# Side-chain changes in a minibinder against a Lachnospiraceae antitoxin

The target is a ribbon-helix-helix domain protein from Lachnospiraceae, the antitoxin component of a toxin-antitoxin system. The site consists largely of loops and an adjoining helical surface, and mixes nonpolar with basic side chains.

Target sequence, possibly one domain of the protein: MERIQLYPPENLKNVIQKDAEVKGLSISQLTVDILMQHYGLAVPTENKKALPEIIDEVIEEVKVFIKENPAGTTFDLLTASETFKNIHMVSDGKPSTNRATVGKVFVSKLGKNEFKNVAIVRTQSGAAKKSVNRATLYEIL

Starting sequence of the 70-residue minibinder: QSLREMIYNVLFDIMGGLAKNAKEELEDLEELRKLIEEYEKETDDKELVKKFYSWYKEEVEKFKEKLANQ

In silico complex, binder last:
């Protein structure tokens, strides 16, 4: 995926920001969706995945991330999984339970099987450390 | 990373029960409140701020109920 930098005027920024909030999307996600629609590249909105399918995809993407990175690497799920990053933040006017549930399922797998060598990063006091995104931070041991 | 997105990320961790113990959950709830207060200073979207505080209060009530049931 290529990065495109934009310098929108303030009125456009404000509209996009508000629209992203209503839809539970990041500004980047919304911008890409709008551009895809404009150029006739949009996928129909009915390409939605069930939660078990989302979980399976996130887990597989994190497995790939762990294989591609050395021990000592720290990460959050937003960094390790594009599928996780694209889960909507709001559903039916409430925080989406999908992101919370995927996070819970991933944590339940730590220290087992393919995630035997993955753990939550903790401070000296034992508190969970947060990434720069304010998400739970994990380490490949 | 916007404050709005950071608020959602902390909220999802709380909702997912990722905290190891009550102390960690309290720390996450305090961070959530601090981020909402910071966002309130920077945004003109008063309705979203009200929603963030409402969701924060819901998670605080869930936390209190968990402690009462120990």
């Amino acid at each position: 995926m290529e990065r495109i930098q934009l310098y929108p005027p303030e009125n456009l920024k404000n509209v996009i920001q508000k629209d992203a909030e209503v839809k539970g999307l990041s500004i980047s996600q919304l911008t890409v969706d709008i551009l895809m629609q404009h150029y006739g590249l949009a996928v129909p909105t009915e390409n939605k995945k069930a939660l078990p399918e989302i979980i399976d995809e996130v887990i597989e993407e994190v497995k790939v991330f762990i294989k591609e990175n050395p021990a000592g690497t720290t990460f959050d799920l937003l960094t390790a999984s594009e599928t996780f990053k694209n889960i909507h933040m709001v559903s039916d006017g409430k925080p989406s339970t999908n992101r919370a549930t995927v996070g819970k399922v991933f944590v339940s797998k730590l220290g087992k099987n393919e995630f035997k060598n993955v753990a939550i990063v903790r401070t000296q006091s034992g508190a969970a450390k947060k990434s720069v995104n304010r998400a739970t931070l994990y380490e490949i041991l | 990373q916007s404050l709005r997105e950071m608020i959602y990320n902390v909220l999802f961790d709380i909702m997912g029960g990722l905290a190891k113990n009550a102390k960690e959950e309290l720390e996450d709830l305090e961070e959530l409140r601090k981020l909402i207060e910071e966002y309130e200073k920077e945004t003109d979207d008063k309705e979203l701020v009200k929603k963030f505080y409402s969701w924060y209060k819901e998670e605080v009530e869930k936390f209190k109920e968990k402690l009462a049931n120990q």

The binder's first helix lays Tyr8, Phe12 and Met15 against a patch around target Met89 and Pro95, and Leu18 in the following loop meets target Val107. From the second helix, Glu24, Asp28 and Glu31 form salt bridges with target Arg122, Lys130 and Arg134, respectively.

All structures and outcomes here are computed, with a model rather than an assay deciding each comparison. Each step is made on, and judged against, the best design so far, called the template.

## Step 1: Glu5Ala/Leu18Ser

With Glu5Ala/Leu18Ser, predicted binding goes down sharply, and the template stands. Binder Glu5 originally rests against target Met89 and Leu18 against target Val107, whereas the variant cannot be placed reliably. Both replacements are shorter and serine is polar, so lost nonpolar contact is a plausible cause, though neither change is isolated.

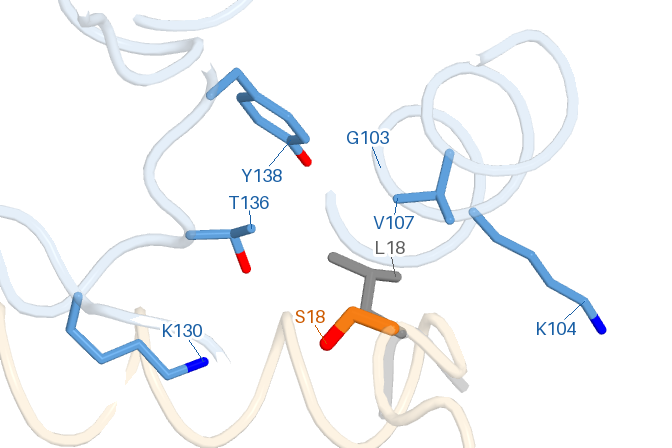
Leu18Ser near target Lys104, Val107 and Thr136, with the old side chain gray, the new one orange and target residues blue. In every panel, a dashed line is a polar contact in that particular model; the text goes by what most predictions agree on, which may be fewer bonds.

## Step 2: Glu24Tyr/Leu35Tyr

Judged against the template, the Glu24Tyr/Leu35Tyr variant's modelled hold is far looser, and it is discarded. Besides pairing with target Arg122, binder Glu24 touches target Ala127 and hydrogen-bonds to the backbone of Ala128. Binder Leu35 has no consistent target contact. The variant's placement is uncertain, but tyrosine could fit the target loop poorly at 24 or disturb the binder's own packing at 35.

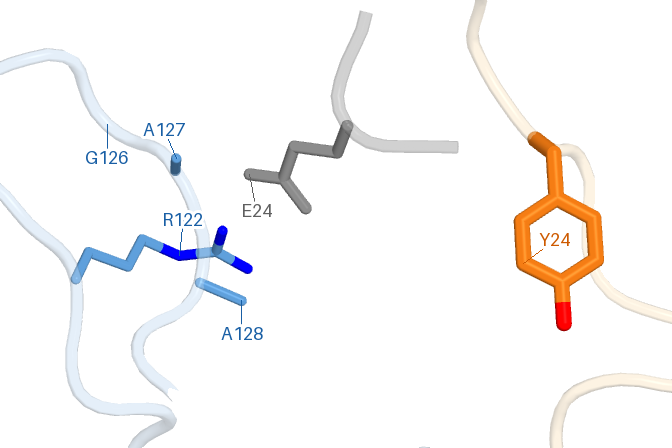
Glu24Tyr laid onto the earlier design's pose, beside target Arg122, Ala127 and Ala128.

## Step 3: Leu18Gln

The Leu18Gln variant is predicted to bind less tightly than the template and is not kept. Leucine's contact with target Val107 gives way to an ill-defined complex. This single change shows that position 18 matters by itself, probably because a polar amide is a poor partner for valine's methyl groups.

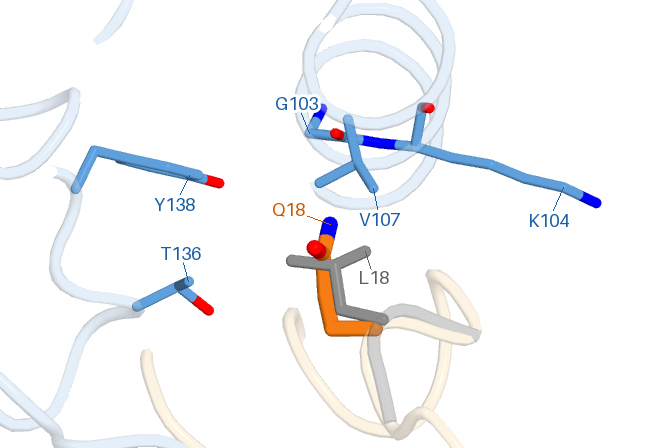
Leu18Gln with target Lys104, Val107, Thr136 and Tyr138.

## Step 4: Glu24Tyr/Asp28Leu

For predicted binding, Glu24Tyr/Asp28Leu is very harmful, so the template is unchanged. The pair removes the second-helix carboxylates that meet target Arg122 and Lys130, and no dependable binding mode emerges. Neutral, bulkier residues may suit this basic surface poorly, although the share of each change is unknown.

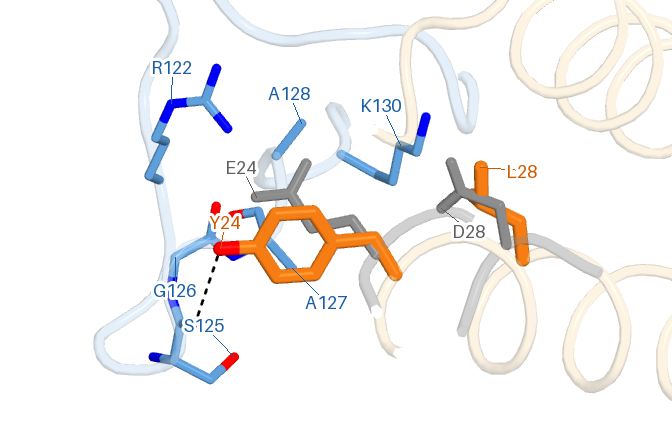
Glu24Tyr/Asp28Leu with target Arg122, Ala127, Ala128 and Lys130.

## Step 5: Gly16Ala/Leu18Ile

In silico, Gly16Ala/Leu18Ile should raise affinity, and the variant becomes the template. Binder Gly16, in the first helix, only grazes target Ala100 and Lys104, while alanine sits against both. Ile18 keeps the contact with target Val107 and adds target Thr136. Elsewhere, binder Glu5 gains target Ser26. Alanine may fill a small gap and steady the helix, while isoleucine offers a differently branched nonpolar surface, but the credit belongs to the pair.

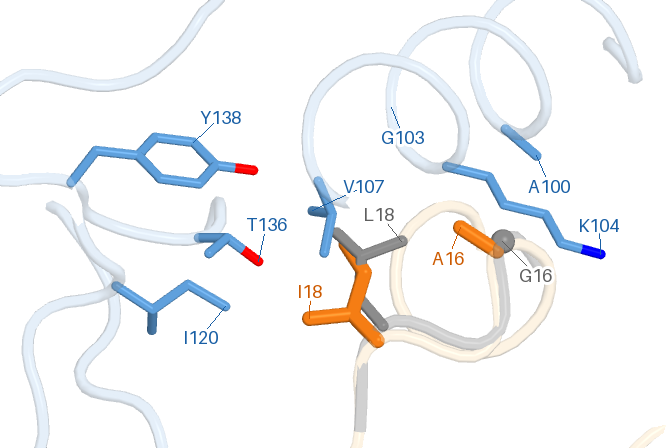
Gly16Ala/Leu18Ile with target Ala100, Lys104, Val107 and Thr136.

## Step 6: Glu40Arg

With Glu40Arg, computed binding stays about where it was, and the change is not adopted. Neither residue at this second-helix position engages the target consistently, which may be why reversing the charge is tolerated. Binder Arg4, Glu5 and Tyr39 lose contacts with target Leu25, Ser26 and Glu21, respectively, at no evident cost.

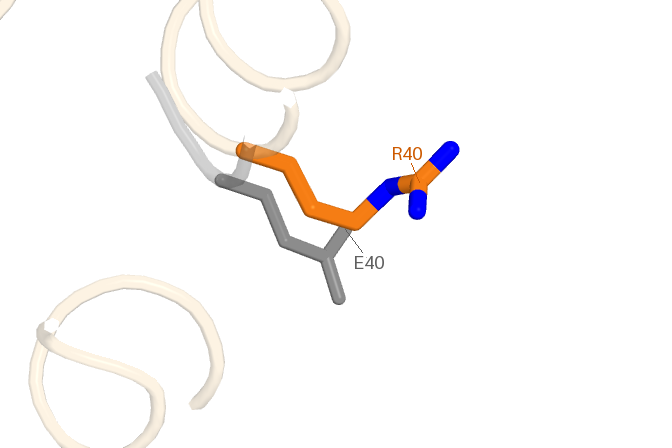
Glu40Arg, with no target residue near enough to be drawn.

## Step 7: Tyr8Phe/Asp13Gln

Against the template, the Tyr8Phe/Asp13Gln variant's predicted hold is neither clearly firmer nor looser, and it is set aside. Binder Phe8 meets target Met89 and Val90 as tyrosine does. Binder Asp13 forms a salt bridge with target Lys130 and hydrogen-bonds to the side chain and backbone of target Thr136. Glutamine loses the bridge but keeps those bonds, adds one to the backbone of target Arg134, and lies against target Lys130, Ala135 and Thr136. A negative charge at 13 therefore seems dispensable, unless the two changes offset each other.

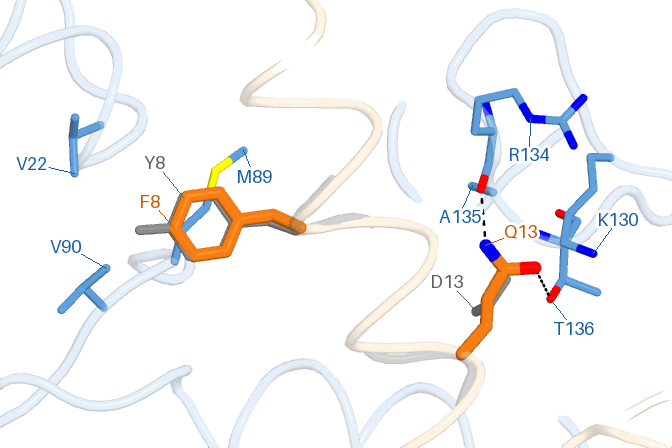
Tyr8Phe/Asp13Gln with target Met89, Val90, Lys130, Arg134 and Thr136.

## Step 8: Gln1Asn/Glu24Met

The Gln1Asn/Glu24Met variant is expected to bind much less tightly than the template and is dropped. Beforehand, binder Gln1 touches target Asn133, and Glu24 engages target Arg122 and Ala127. Afterwards, the complex is too uncertain to interpret. Methionine offers length without a carboxylate, which may explain the loss, though the shortened terminal side chain could contribute.

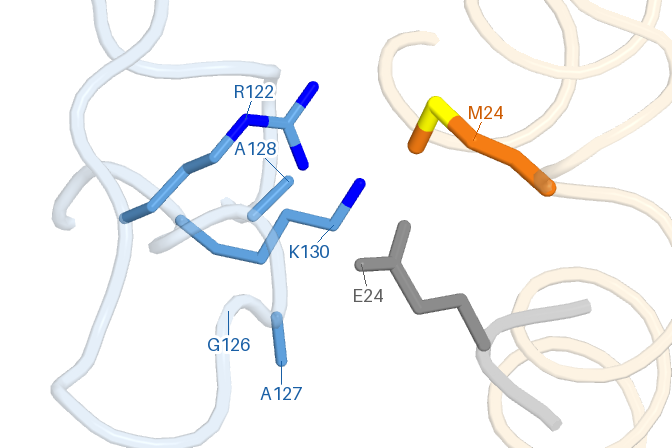
Glu24Met superimposed on the earlier design's pose, with target Arg122, Ala127 and Lys130.

## Step 9: Tyr8Glu/Glu24Ser

For modelled binding, Tyr8Glu/Glu24Ser is severely damaging, and the template remains. A charge replaces the ring that covers target Met89 and Val90, while serine probably cannot reach as far as Glu24 does toward target Arg122 and Ala127. Either could account for a variant that finds no convincing position on the target.

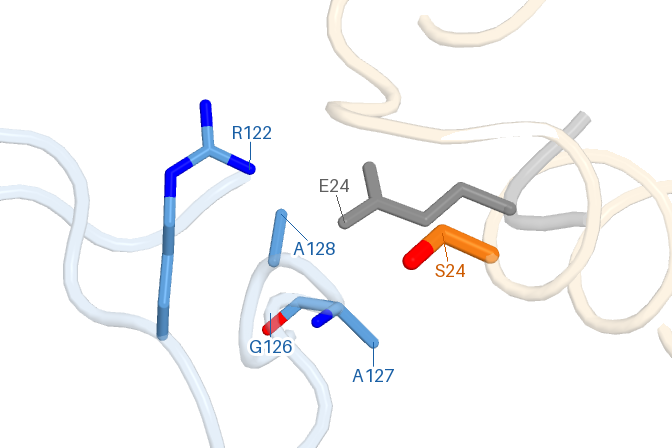
Glu24Ser with target Arg122, Gly126, Ala127 and Ala128.

## Step 10: Ala16Leu/Glu31Asp

In silico, Ala16Leu/Glu31Asp should lower affinity greatly, and neither change is kept. Binder Ala16 fits against target Ala100 and Lys104, where leucine may be too large. Binder Glu31 pairs with target Arg134, and aspartate preserves the charge with less reach. Without a reliable model of the new contacts, both explanations remain open.

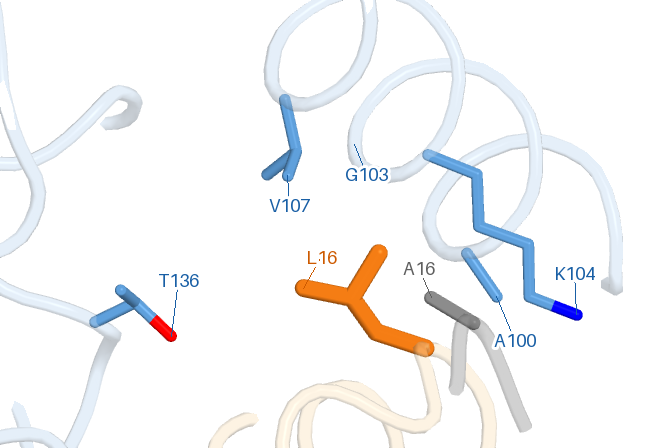
Ala16Leu with target Ala100, Gly103, Lys104 and Val107.

## Step 11: Ile18Trp

With Ile18Trp, predicted binding falls steeply, so isoleucine stays. It nestles against target Val107 and Thr136, whereas the tryptophan variant has no well-defined placement. The large indole probably exceeds the available room. Taken with Leu18Gln, this suggests that position 18 needs both nonpolar character and moderate size.

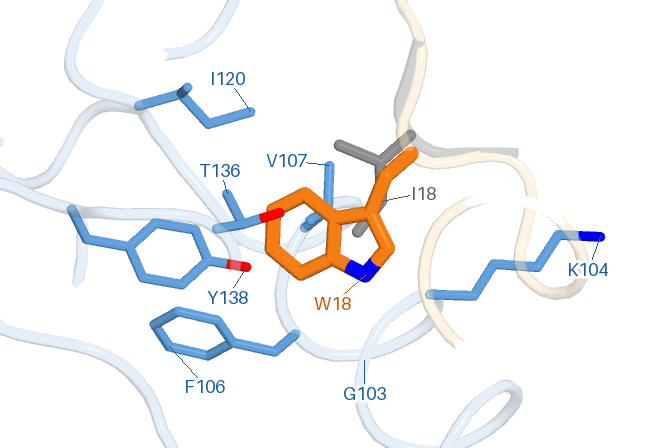
Ile18Trp laid onto the earlier design's pose, among target Phe106, Val107, Ile120, Thr136 and Tyr138.

## Step 12: Tyr8Ile/Glu24Tyr

Compared with the template, the Tyr8Ile/Glu24Tyr variant's computed grip is far weaker, and it is rejected. The binder gives up its ring at target Met89 and Val90 and its acid at target Arg122, and the resulting arrangement is unresolved. Glu24 replacements have repeatedly accompanied large losses, which implicates that position, although each has come with a second change.

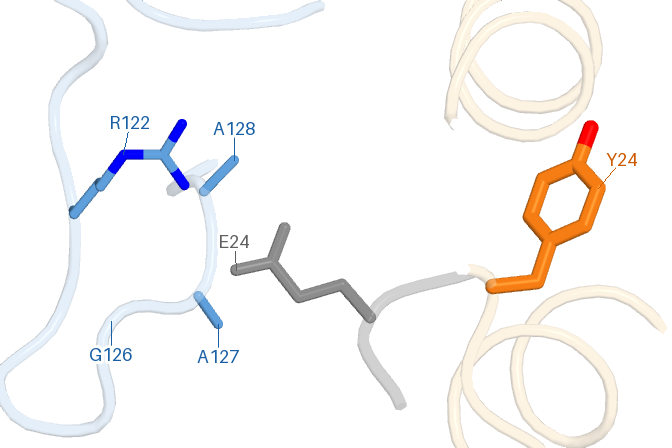
Glu24Tyr overlaid on the earlier design's pose, near target Arg122, Gly126 and Ala127.

## Step 13: Gln1Phe/Arg4Phe

The Gln1Phe/Arg4Phe variant is predicted to bind about as tightly as the template, which is retained. Binder Phe1 only brushes target Asn133, where glutamine makes fuller contact. Binder Arg4 touches target Glu21 and hydrogen-bonds to the backbone of target Ala20 and Leu25. Phe4 instead leans on target Gln17, Ala20, Glu21 and Met89, and binder Glu5, Tyr39 and Leu48 gain contacts nearby. The new contacts may merely compensate for those lost.

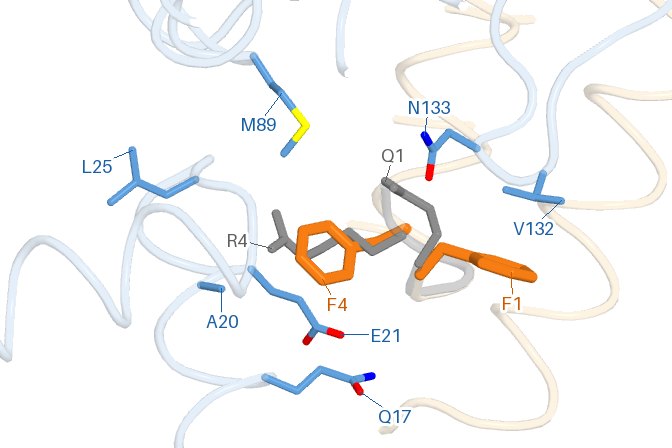
Gln1Phe/Arg4Phe with target Gln17, Ala20, Glu21, Met89 and Asn133.

## Step 14: Tyr8Phe/Phe12Tyr

For predicted binding, Tyr8Phe/Phe12Tyr is beneficial, and both changes enter the template. Binder Phe8 keeps target Met89 and Val90 and adds Pro95. Binder Tyr12 retains the old ring's contacts with target Met89, Pro95, Ser96 and Arg99, reaches Ala100, and hydrogen-bonds to the Met89 backbone. Some contacts lapse, including that of binder Leu11 with target Pro95. Since Tyr8Phe brings no gain alongside Asp13Gln, the new hydroxyl is an attractive explanation, but no variant tests it alone.

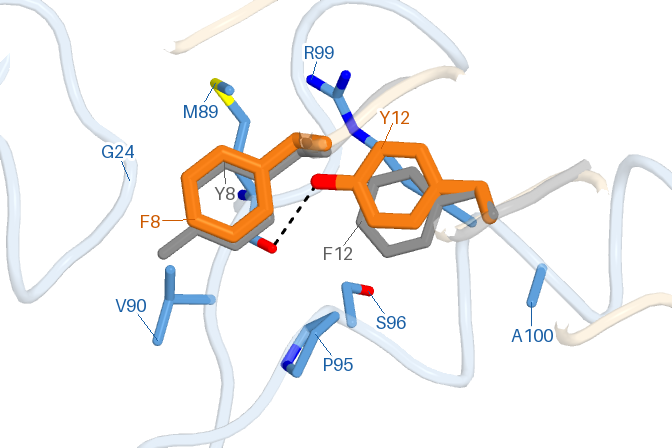
Tyr8Phe/Phe12Tyr with target Met89, Val90, Pro95, Ser96 and Arg99.

## Step 15: Asp13His

In silico, Asp13His should raise affinity greatly, and it is carried into the template. Histidine gives up aspartate's salt bridge with target Lys130 and its bond to the backbone of target Thr136, but lies against both residues and still hydrogen-bonds to the threonine side chain. Binder Val10 and Glu31 now touch target Lys130. Binder Glu24 regains its bond to the backbone of target Ala128 while losing its bridge to Arg122, and binder Tyr12 leaves target Ala100.

The ring may supply a shape that fits this spot while preserving a hydrogen bond. Glutamine makes similar contacts in an earlier template without a gain, however, so contacts alone do not explain the size of the effect.

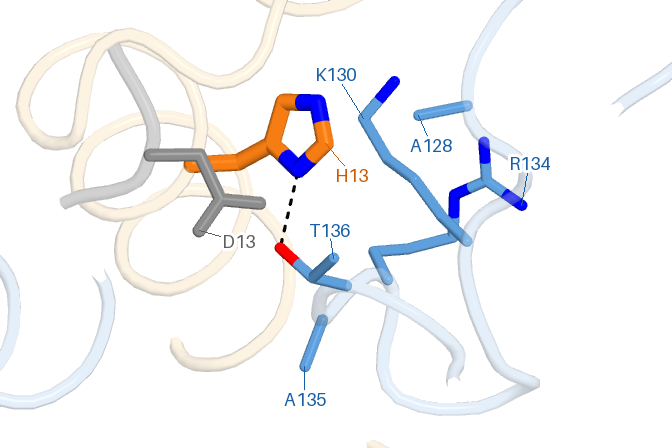
Asp13His with target Lys130, Arg134, Ala135 and Thr136.

## Step 16: Phe8Leu/Asn9Val

With Phe8Leu/Asn9Val, modelled binding drops sharply, and the template is kept. Binder Phe8 covers target Met89, Val90 and Pro95, while Asn9 hydrogen-bonds to the backbone of target Asn133 and touches Ala135. The variant yields no trustworthy complex. Leucine lacks the broad aromatic face, and valine's side chain cannot hydrogen-bond, so either change may be responsible.

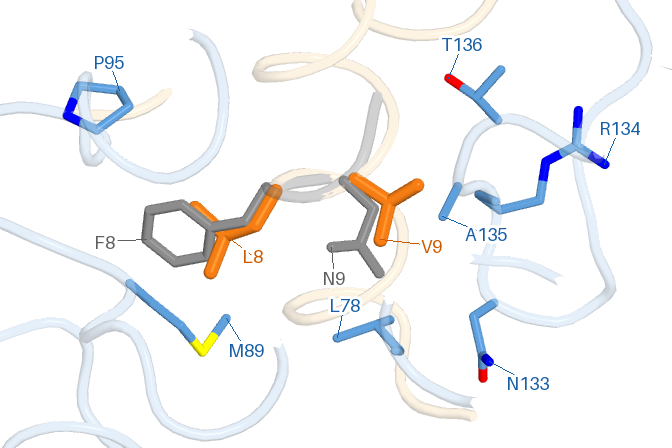
Phe8Leu/Asn9Val laid onto the earlier design's pose, with target Met89, Pro95, Asn133 and Ala135.

## The final design and what the target favors

The best design carries Tyr8Phe/Phe12Tyr/Asp13His/Gly16Ala/Leu18Ile. It is predicted to bind far better than the starting design, through a confidently modelled interface.

Final sequence: QSLREMIFNVLYHIMAGIAKNAKEELEDLEELRKLIEEYEKETDDKELVKKFYSWYKEEVEKFKEKLANQ

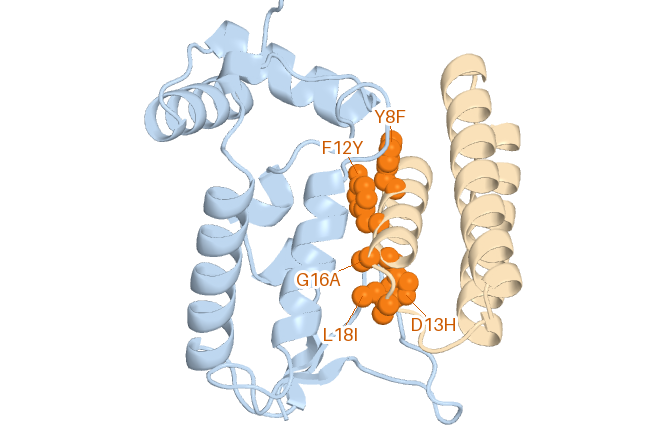
The whole final complex, with the target pale blue, the binder pale orange and side chains that differ from the start as orange spheres.

The predictions favor an interface carried by the binder's first helix and the loop after it. Aromatic residues at 8 and 12, best as phenylalanine and tyrosine together, cover the patch around target Met89 and Pro95. Asparagine at 9 bonds to the target backbone, and histidine at 13, against target Lys130 and Thr136, gives the only gain traced to a single change. A small residue at 16 and a medium aliphatic one at 18, here alanine and isoleucine, suit target Lys104 and Val107. Binder Met15 and Trp55 also meet target Pro95, but their importance is untested.

On the second helix, the predictions favor keeping Glu24, Asp28 and Glu31 opposite the target's basic loop, although the evidence comes from paired changes. Glu24 may matter for its fit at target Ala127 and Ala128, since the best design lacks its salt bridge.

The modelled results argue against polar or very bulky residues at binder position 18 and, less directly, against losing the ring at 8, the amide at 9 or the small size at 16, or replacing those second-helix acids. Aromatic residues at 1 and 4 and a charge reversal at 40 bring no predicted advantage.